# Nanobody changes at the interface with a Brevundimonas Tat pathway signal protein

The target was a Tat pathway signal protein from Brevundimonas.

Target sequence: MTGGSGGGGGGARQTYIQIGTSTANFSRAGGRRGVLTVETGLDVADTDLHARALQSAPRLRAAYNTVITRVAAGLRGDSPPDVERLARELQAATDQALGRAGARFLLGTVMAF

Starting nanobody, numbered sequentially along the chain: QVQLVESGGGLVQAGGSLRLSCAASGSIFRIYYMGWYRQAPGKQRELVATINSDGITKYADSVKGRFTISRDNAKNTVYLQMNSLKPEDTAVYYCRHLIRERGGWALYWGQGTQVTVSS

This is the structural model for those sequences.
């Protein structure tokens, strides 16, 4: 999406907000330490909600860290992370932190090594 | 490191067809879960279709019966056959894959390919 489009290109405004990268430890097979890393962001079309989300970024990051820590605690051995559950729970945390629906949580890169 | 590259987008008339490809390259043991997402200008990104390692597919309601996802594990490639295209299908299409790498798991996004459907 290119920036700088004038009024005739009304949909050119950046709707994406990068919230940040969250990490949590988990136990790999054999007792080795693994790290779950999740890039988090939002796609928010509504202008007022977009502004609220920007202002709420620290609270969103904290809520996401809580979810990601809980998911990491449930990771087992060499099983793939449950990316559908992760996206669902992070969406729920988004809605709760913002007090309404409308901000689409976007699950970015996920690493579990 | 794994990279995902989409191709096959372009301009097509309503009612036409396109086939998108997403090739994964790099140190890949196995691709577990493959998916297509799309984002129209001014709209939120949405899921289009997924296929898991067992071949089980899921589709967004708006594309059921018109789009077909498939995978070629030998080429580490996922395809999206898009038939009966409508102007509402105009968007940047992104692939996203959950991949087994040496030492763990990673979910990657592609860079996107533009699909434009003219009336």
């Amino acid at each position: 999406m290119t920036g700088g489009s004038g009024g005739g290109g009304g949909g050119a405004r950046q709707t994406y907000i990068q919230i940040g990268t969250s990490t949590a430890n988990f136990s790999r097979a054999g007792g080795r330490r693994g790290v779950l890393t999740v890039e988090t962001g939002l796609d928010v079309a509504d202008t007022d909600l977009h502004a609220r989300a920007l202002q709420s970024a620290p609270r969103l990051r904290a809520a996401y860290n809580t979810v990601i820590t809980r998911v990491a605690a449930g990771l087992r051995g060499d099983s793939p992370p449950d990316v559908e559950r992760l996206a669902r729970e992070l969406q729920a945390a988004t809605d709760q932190a913002l007090g309404r629906a409308g901000a689409r949580f976007l699950l970015g890169t996920v690493m579990a090594f | 490191q794994v990279q995902l590259v989409e191709s096959g987008g372009g301009l097509v008339q309503a009612g036409g067809s396109l086939r998108l490809s997403c090739a994964a390259s790099g140190s890949i043991f196995r691709i577990y879960y493959m998916g297509w997402y799309r984002q129209a200008p001014g709209k939120q990104r949405e899921l289009v279709a997924t296929i898991n390692s067992d071949g089980i597919t899921k589709y967004a309601d708006s594309v059921k019966g018109r789009f077909t996802i498939s995978r070629d594990n030998a080429k580490n490639t996922v395809y999206l056959q898009m038939n009966s295209l409508k102007p509402e299908d105009t968007a940047v299409y992104y692939c996203r894959h959950l991949i087994r790498e040496r030492g763990g798991w990673a979910l990657y996004w592609g860079q996107g390919t533009q699909v434009t459907v003219s009336s």

All structures and changes in binding described here were computed, and none was measured.

## CDR3 along the target's V110–F113 strand

The first step, G103->I, replaced a CDR3 glycine that grazed target R28, A112 and F113. The variant was predicted to bind worse. The isoleucine lay against target F113 and its backbone hydrogen-bonded to target R28, while the salt bridge to target E84 passed from binder K58 to R96. The loop may have needed glycine's backbone freedom more than added contact.

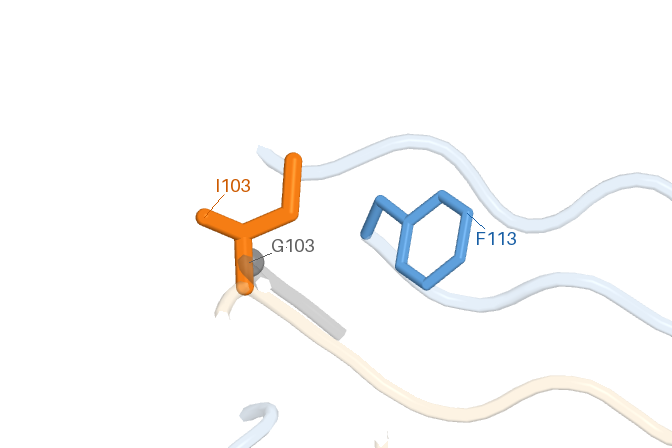
G103->I beside target F113, with the old residue in gray, the new in orange and the target in blue. The close-ups each come from a single predicted structure, whose polar contacts are dashed; some don't hold up in repeat predictions, and the text doesn't count them.

L107->I altered a CDR3 leucine that rested on target L107 and V110 and shared a backbone hydrogen bond with the latter. Predicted binding was much worse, and the nanobody could not be placed reliably. Isoleucine is similarly hydrophobic but branches next to the backbone, which suggested that this site was sensitive to shape.

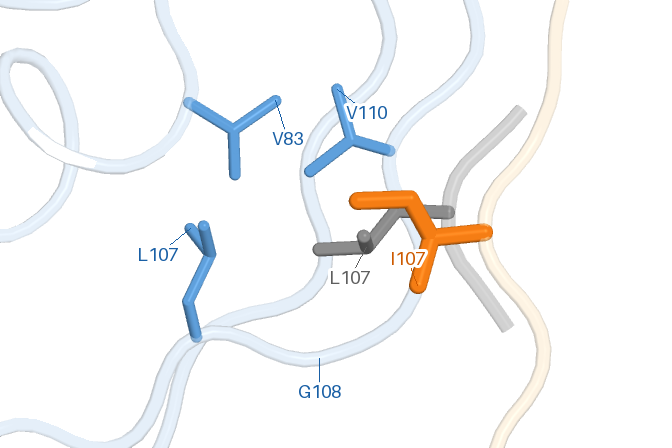
Binder L107->I with target V83, L107, G108 and V110.

W105->M removed a CDR3 tryptophan that covered target S79, P80 and P81, hydrogen-bonded to the backbone of target D78 and S79, and paired its own backbone with target A112. This design was predicted to bind much worse. Methionine kept the proline contacts and the pairing, but lost the bonds to the target loop, and framework bonds to target D43 and G102 also disappeared. A flexible thioether probably could not replace the indole's broad face and hydrogen-bond donor.

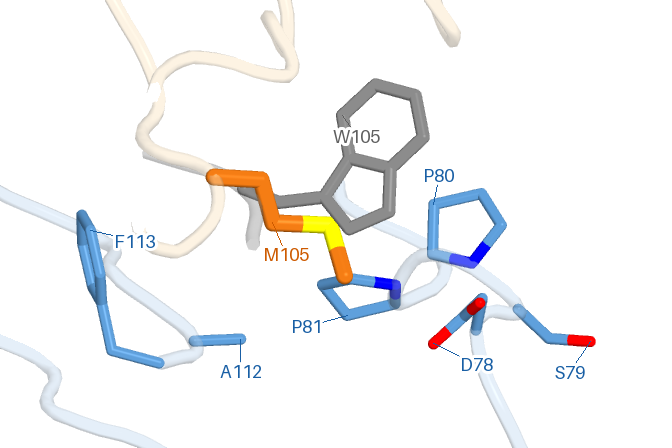
W105->M with target D78–P81, A112 and F113.

In R100->G/G104->A/A106->L, the original CDR3 arginine formed a salt bridge with target D78, the glycine brushed target A112 and F113, and the alanine sat against F113. The combination was predicted to bind much worse and gave no dependable complex. Loss of the charge pair or crowding beside the strand could have contributed.

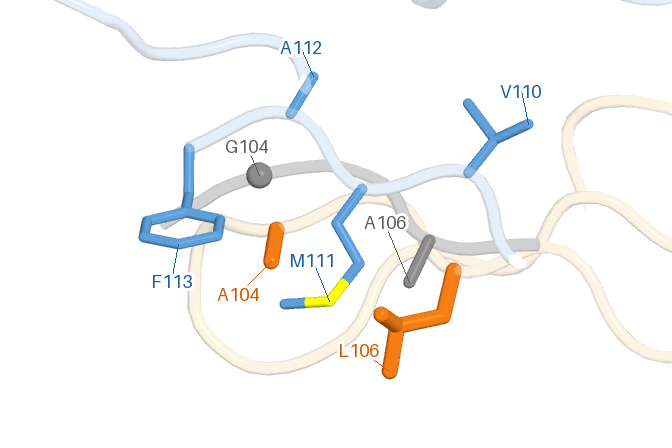
A106->L and G104->A beside target V110–F113.

## The base and tip of CDR3

I99->L changed a CDR3 residue with no persistent target contact. It was predicted to bind better and became the parent sequence. The leucine also stayed clear of the target, but binder L107 gained contact with target V83, and binder Y108 with target T109 and M111. Some framework contacts with target D43 and L106 were lost. The benefit was probably indirect, through the way the loop settled against the strand.

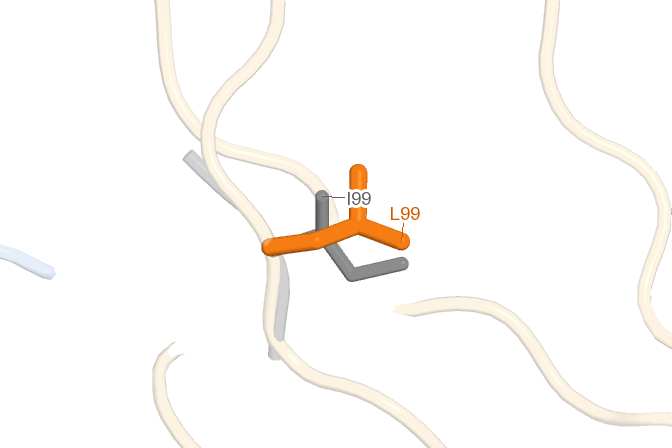
I99->L, with no target residue close enough to be drawn.

The next step was L98->P/E101->L/L107->E. In the parent sequence, L98 touched target P81, E101 touched target F113, and binder L107 met target V83, L107 and V110. The variant was predicted to bind much worse, with no reliable placement. A carboxylate among hydrophobic residues and a proline constraining the backbone were both plausible causes.

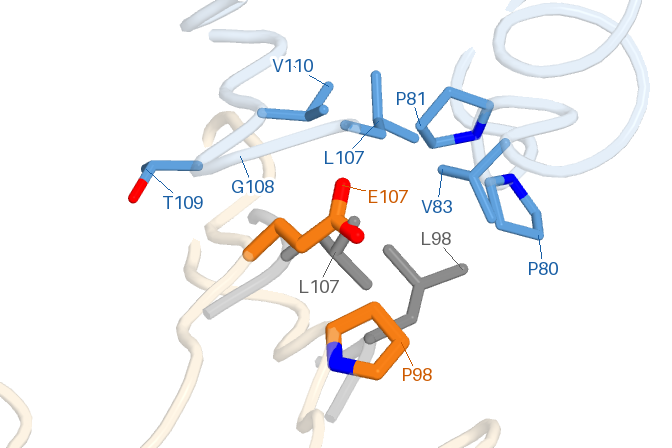
L107->E and L98->P overlaid on the earlier pose, near target P80, P81, V83 and L107–V110.

Y33->W/G103->S replaced a CDR1 tyrosine in marginal contact with target E84 and the glycine whose backbone then bonded to target R28. Binding was predicted to be worse. The tryptophan hydrogen-bonded to target E84, the serine touched target F113, and binder R96 engaged target L107 and G108. Losing the glycine may again have been costly, although the changes were not separated.

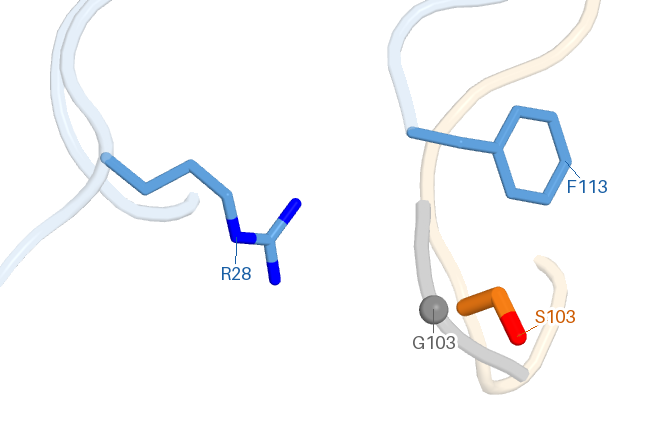
G103->S with target R28 and F113.

R96->G/L98->N/E101->I changed an arginine that only skimmed target L107, along with the residues touching target P81 and F113. It was predicted to bind much worse, and no trustworthy arrangement emerged. A polar asparagine may have suited the proline surface poorly, or glycine may have loosened the base of CDR3.

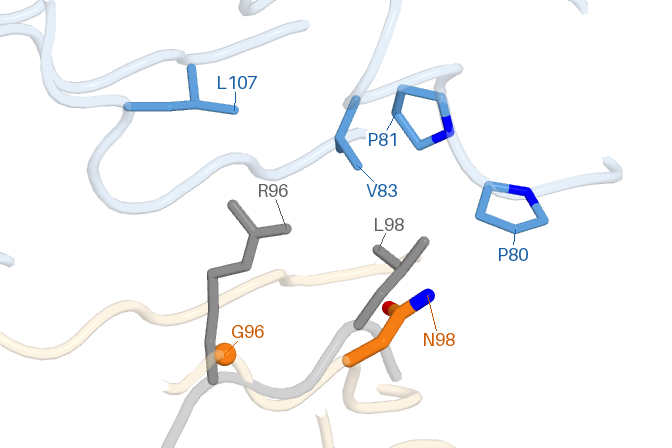
L98->N and R96->G near target P80, P81, V83 and L107.

G104->V added a branched side chain where glycine had lightly touched target A112 and F113. This single change was predicted to make binding much worse. Valine contacted target F113, but binder E101 lost its contact there, while binder Y108 and Q44 left target T109 and R104, respectively. The turn probably needed a small, flexible residue.

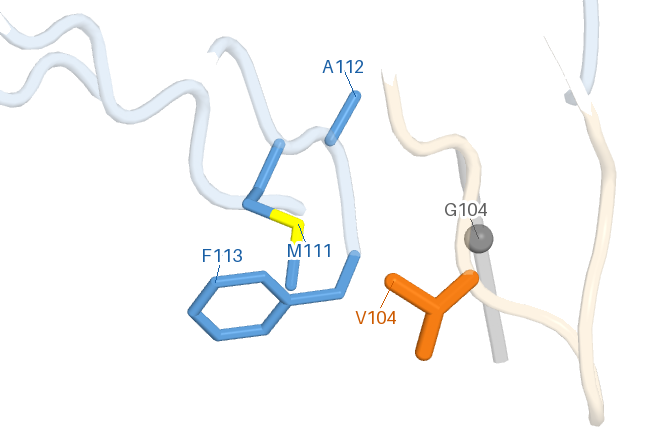
G104->V beside target M111, A112 and F113.

R96->W replaced the arginine at the edge of target L107. The design was predicted to bind much worse. Tryptophan found no lasting partner and the nanobody shifted, gaining framework contacts with target R104 but losing the bond from binder Q39 to target D43 and the contact between the two chains' L107 residues. The rigid ring may not have fitted the original arrangement.

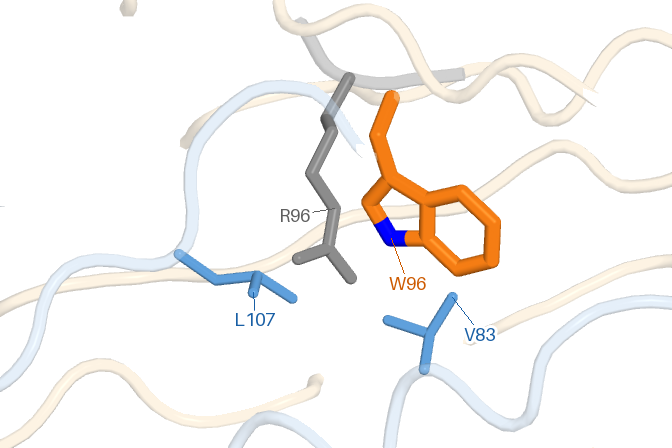
R96->W near target V83 and L107.

## CDR1 and CDR3 around target F113 and P80

R30->F/E101->Q combined a change at a CDR1 arginine that had no stable target contact with one at the glutamate lying against target F113. The pair was predicted to bind better and joined I99->L in the parent sequence. Binder F30 remained off the interface, and Q101 kept the F113 contact. A neutral amide may have suited the aromatic neighbor better, but the contacts did not explain the gain or assign it to either change.

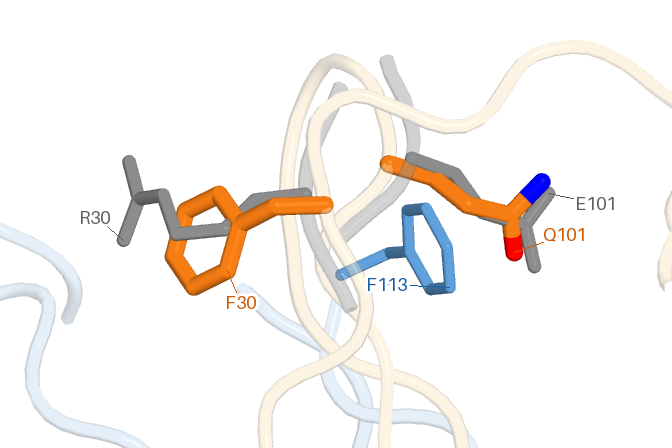
E101->Q and R30->F, shown with target F113.

G103->Q returned to the glycine loosely adjoining target R28, A112 and F113. Predicted binding was much worse. The new residue's backbone bonded to target R28, but binder Q101 lost target F113, and binder W105 traded target S79 for L36 and V110. Every design that replaced G103 had fared worse, consistent with a loop shape that depended on glycine.

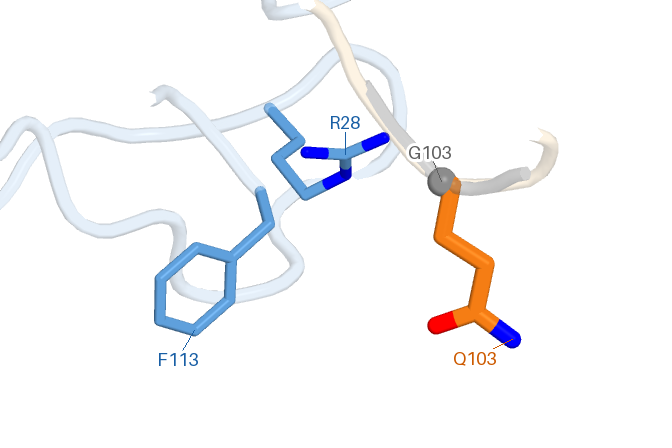
G103->Q with target R28 and F113.

Y32->V/G104->L/A106->P replaced the CDR1 tyrosine on target P80, the glycine near target A112 and F113, and the alanine against F113. The variant was predicted to bind much worse and could not be positioned with confidence. Given the earlier valine result, losing G104 might have sufficed, and proline could also have distorted the neighboring backbone pairing.

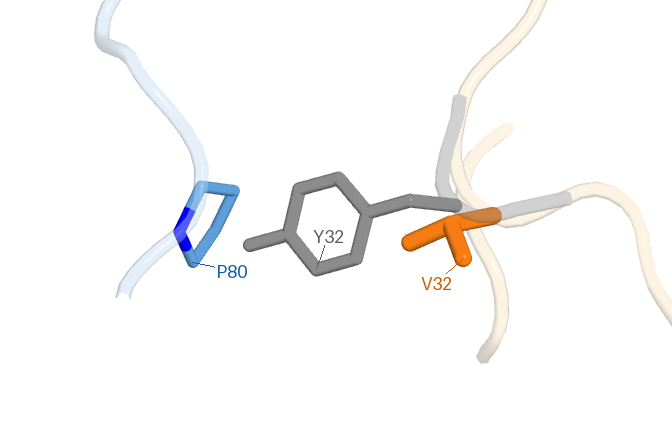
Y32->V overlaid on the earlier pose, beside target P80.

Y32->L changed only the tyrosine resting on target P80. It was predicted to bind about as well as the parent sequence, which was retained. Leucine preserved the contact, suggesting that a nonpolar surface was enough here without the ring or hydroxyl.

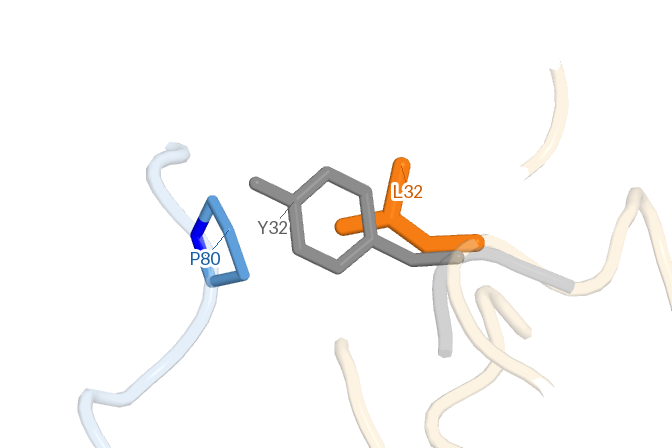
Y32->L beside target P80.

## The surface around target V83 and E84

Y33->L/R96->L/Y108->H altered both partners of target E84, which in this parent sequence accepted a hydrogen bond from Y33 and formed a salt bridge with R96. Binder Y108 lay against target T109. The design was predicted to bind much worse. None of the new residues held a steady contact, although binder K58 took up a salt bridge with E84. That replacement apparently did not make up for the combined losses.

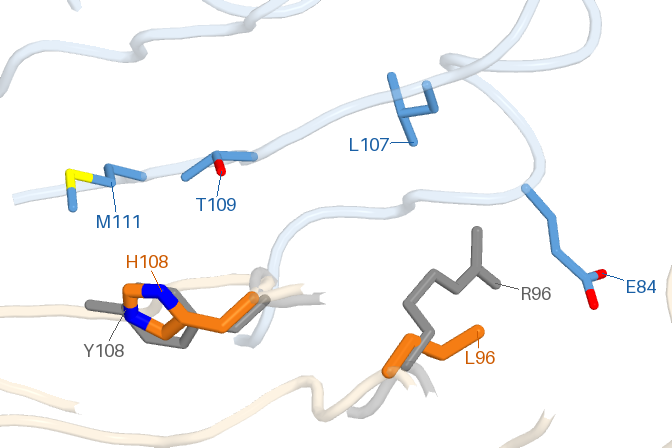
Y108->H and R96->L with target E84, L107, T109 and M111.

L107->F enlarged the binder leucine seated among target V83, L107 and V110. It was predicted to bind worse. Phenylalanine kept those contacts and the backbone pairing, but binder R96 moved from target E84 to the backbone of target L107 and G108, and binder Q39 lost its bond to target D43. As with isoleucine, hydrophobicity seemed insufficient without leucine's shape.

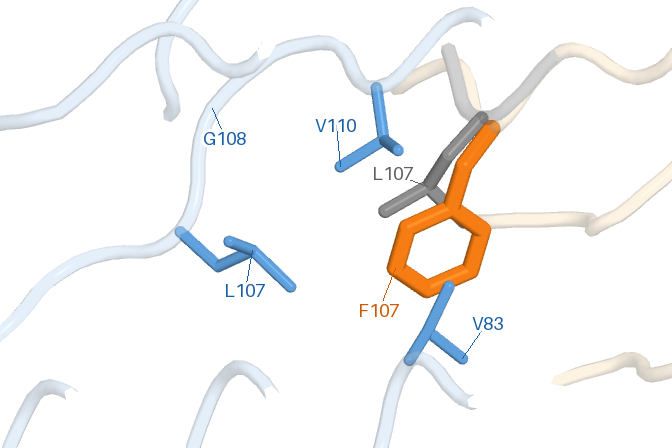
Binder L107->F with target V83, L107, G108 and V110.

R100->E/G104->A/W105->F changed an arginine by then only loosely touching target D78, the glycine near target A112 and F113, and the tryptophan spanning target D78–P81 and A112. Binding was predicted to be much worse, and the position of the nanobody was uncertain. Glutamate could have repelled D78, alanine could have strained the turn, and phenylalanine lacked the indole's hydrogen-bond donor.

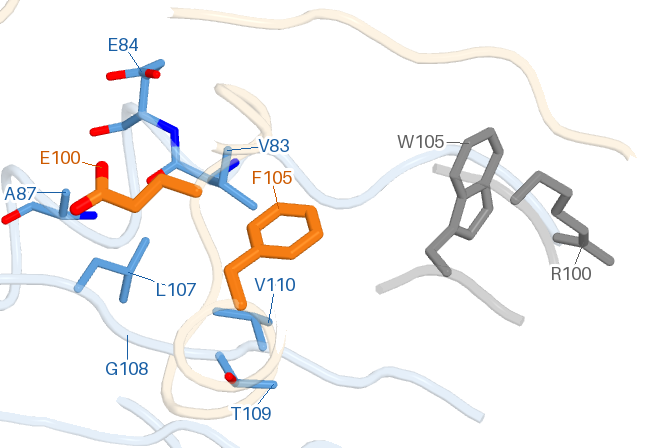
W105->F and R100->E overlaid on the earlier pose, with target V83, E84, A87 and L107–V110 drawn.

In Y32->M/R96->Y/L98->I, the original tyrosine touched target P80, the arginine paired with target E84, and the leucine covered target P81 and V83. This variant was predicted to bind much worse. Methionine kept P80, isoleucine moved onto it, and the new tyrosine had no regular partner. The nanobody shifted and lost hydrogen bonds to target D43 and S79. The resemblance to R96->W suggested that an aromatic residue at binder position 96 was part of the cause.

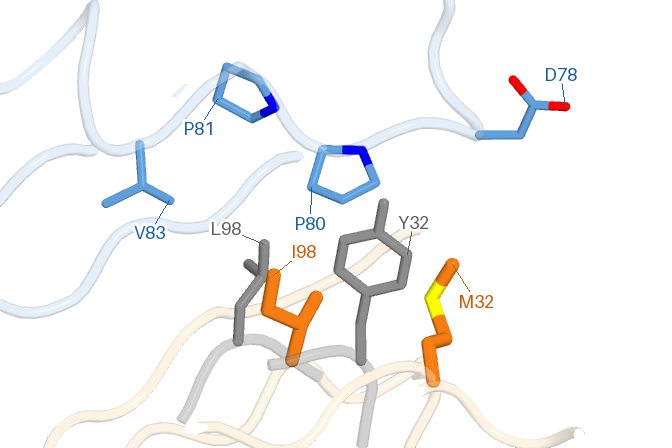
L98->I and Y32->M with target D78, P80, P81 and V83.

F29->S/Y33->E/I56->S replaced the tyrosine hydrogen-bonded to target E84 and two hydrophobic residues, in CDR1 and CDR2, that had no sustained target contact. The design was predicted to bind much better and became the parent sequence. None of the new residues engaged the target steadily, but binder L98 gained target P80, and binder R100 and W105 hydrogen-bonded to the backbone of target G77. The changes may have let CDR3 settle closer to that target loop, although none could be credited individually.

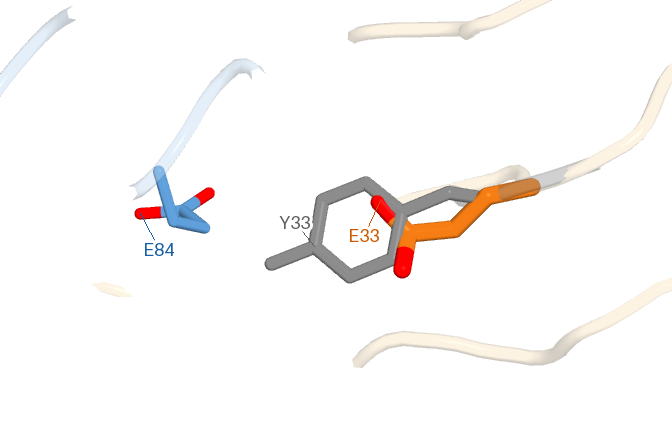
Y33->E near target E84.

## The interface as a whole

The best design carried F29->S/R30->F/Y33->E/I56->S/I99->L/E101->Q. It was predicted to bind much better than the starting nanobody, and its interface was modelled with confidence.

Final sequence: QVQLVESGGGLVQAGGSLRLSCAASGSISFIYEMGWYRQAPGKQRELVATINSDGSTKYADSVKGRFTISRDNAKNTVYLQMNSLKPEDTAVYYCRHLLRQRGGWALYWGQGTQVTVSS

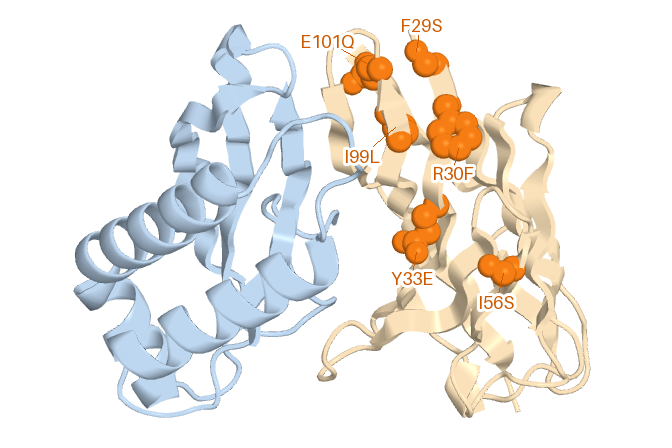
The final complex, with the target in pale blue, the binder in pale orange and side chains that differ from the start as orange spheres.

The predictions favored a CDR3 that paired its backbone with target V110 and A112 while covering the target's G77–P81 loop. The clearest side-chain preferences were tryptophan at binder position 105, supplying a broad ring and a hydrogen-bond donor, and leucine at 107, fitting among target V83, L107 and V110. Glycines were favored at binder positions 103 and 104, and arginine at 96, where it could pair with target E84.

Around this core, binder L98 and either tyrosine or leucine at position 32 covered the target prolines. Binder Q101, A106, Y108 and W109 lined the target strand from G108 to F113, while framework Q39 and Q44 met target D43 and R104.

The predictions disfavored side chains at the two glycines, aromatic residues at binder position 96, and even conservative replacements of binder L107 or a smaller residue in place of W105. The gains in predicted binding came from steps that left this core intact and mostly changed residues with little direct contact with the target.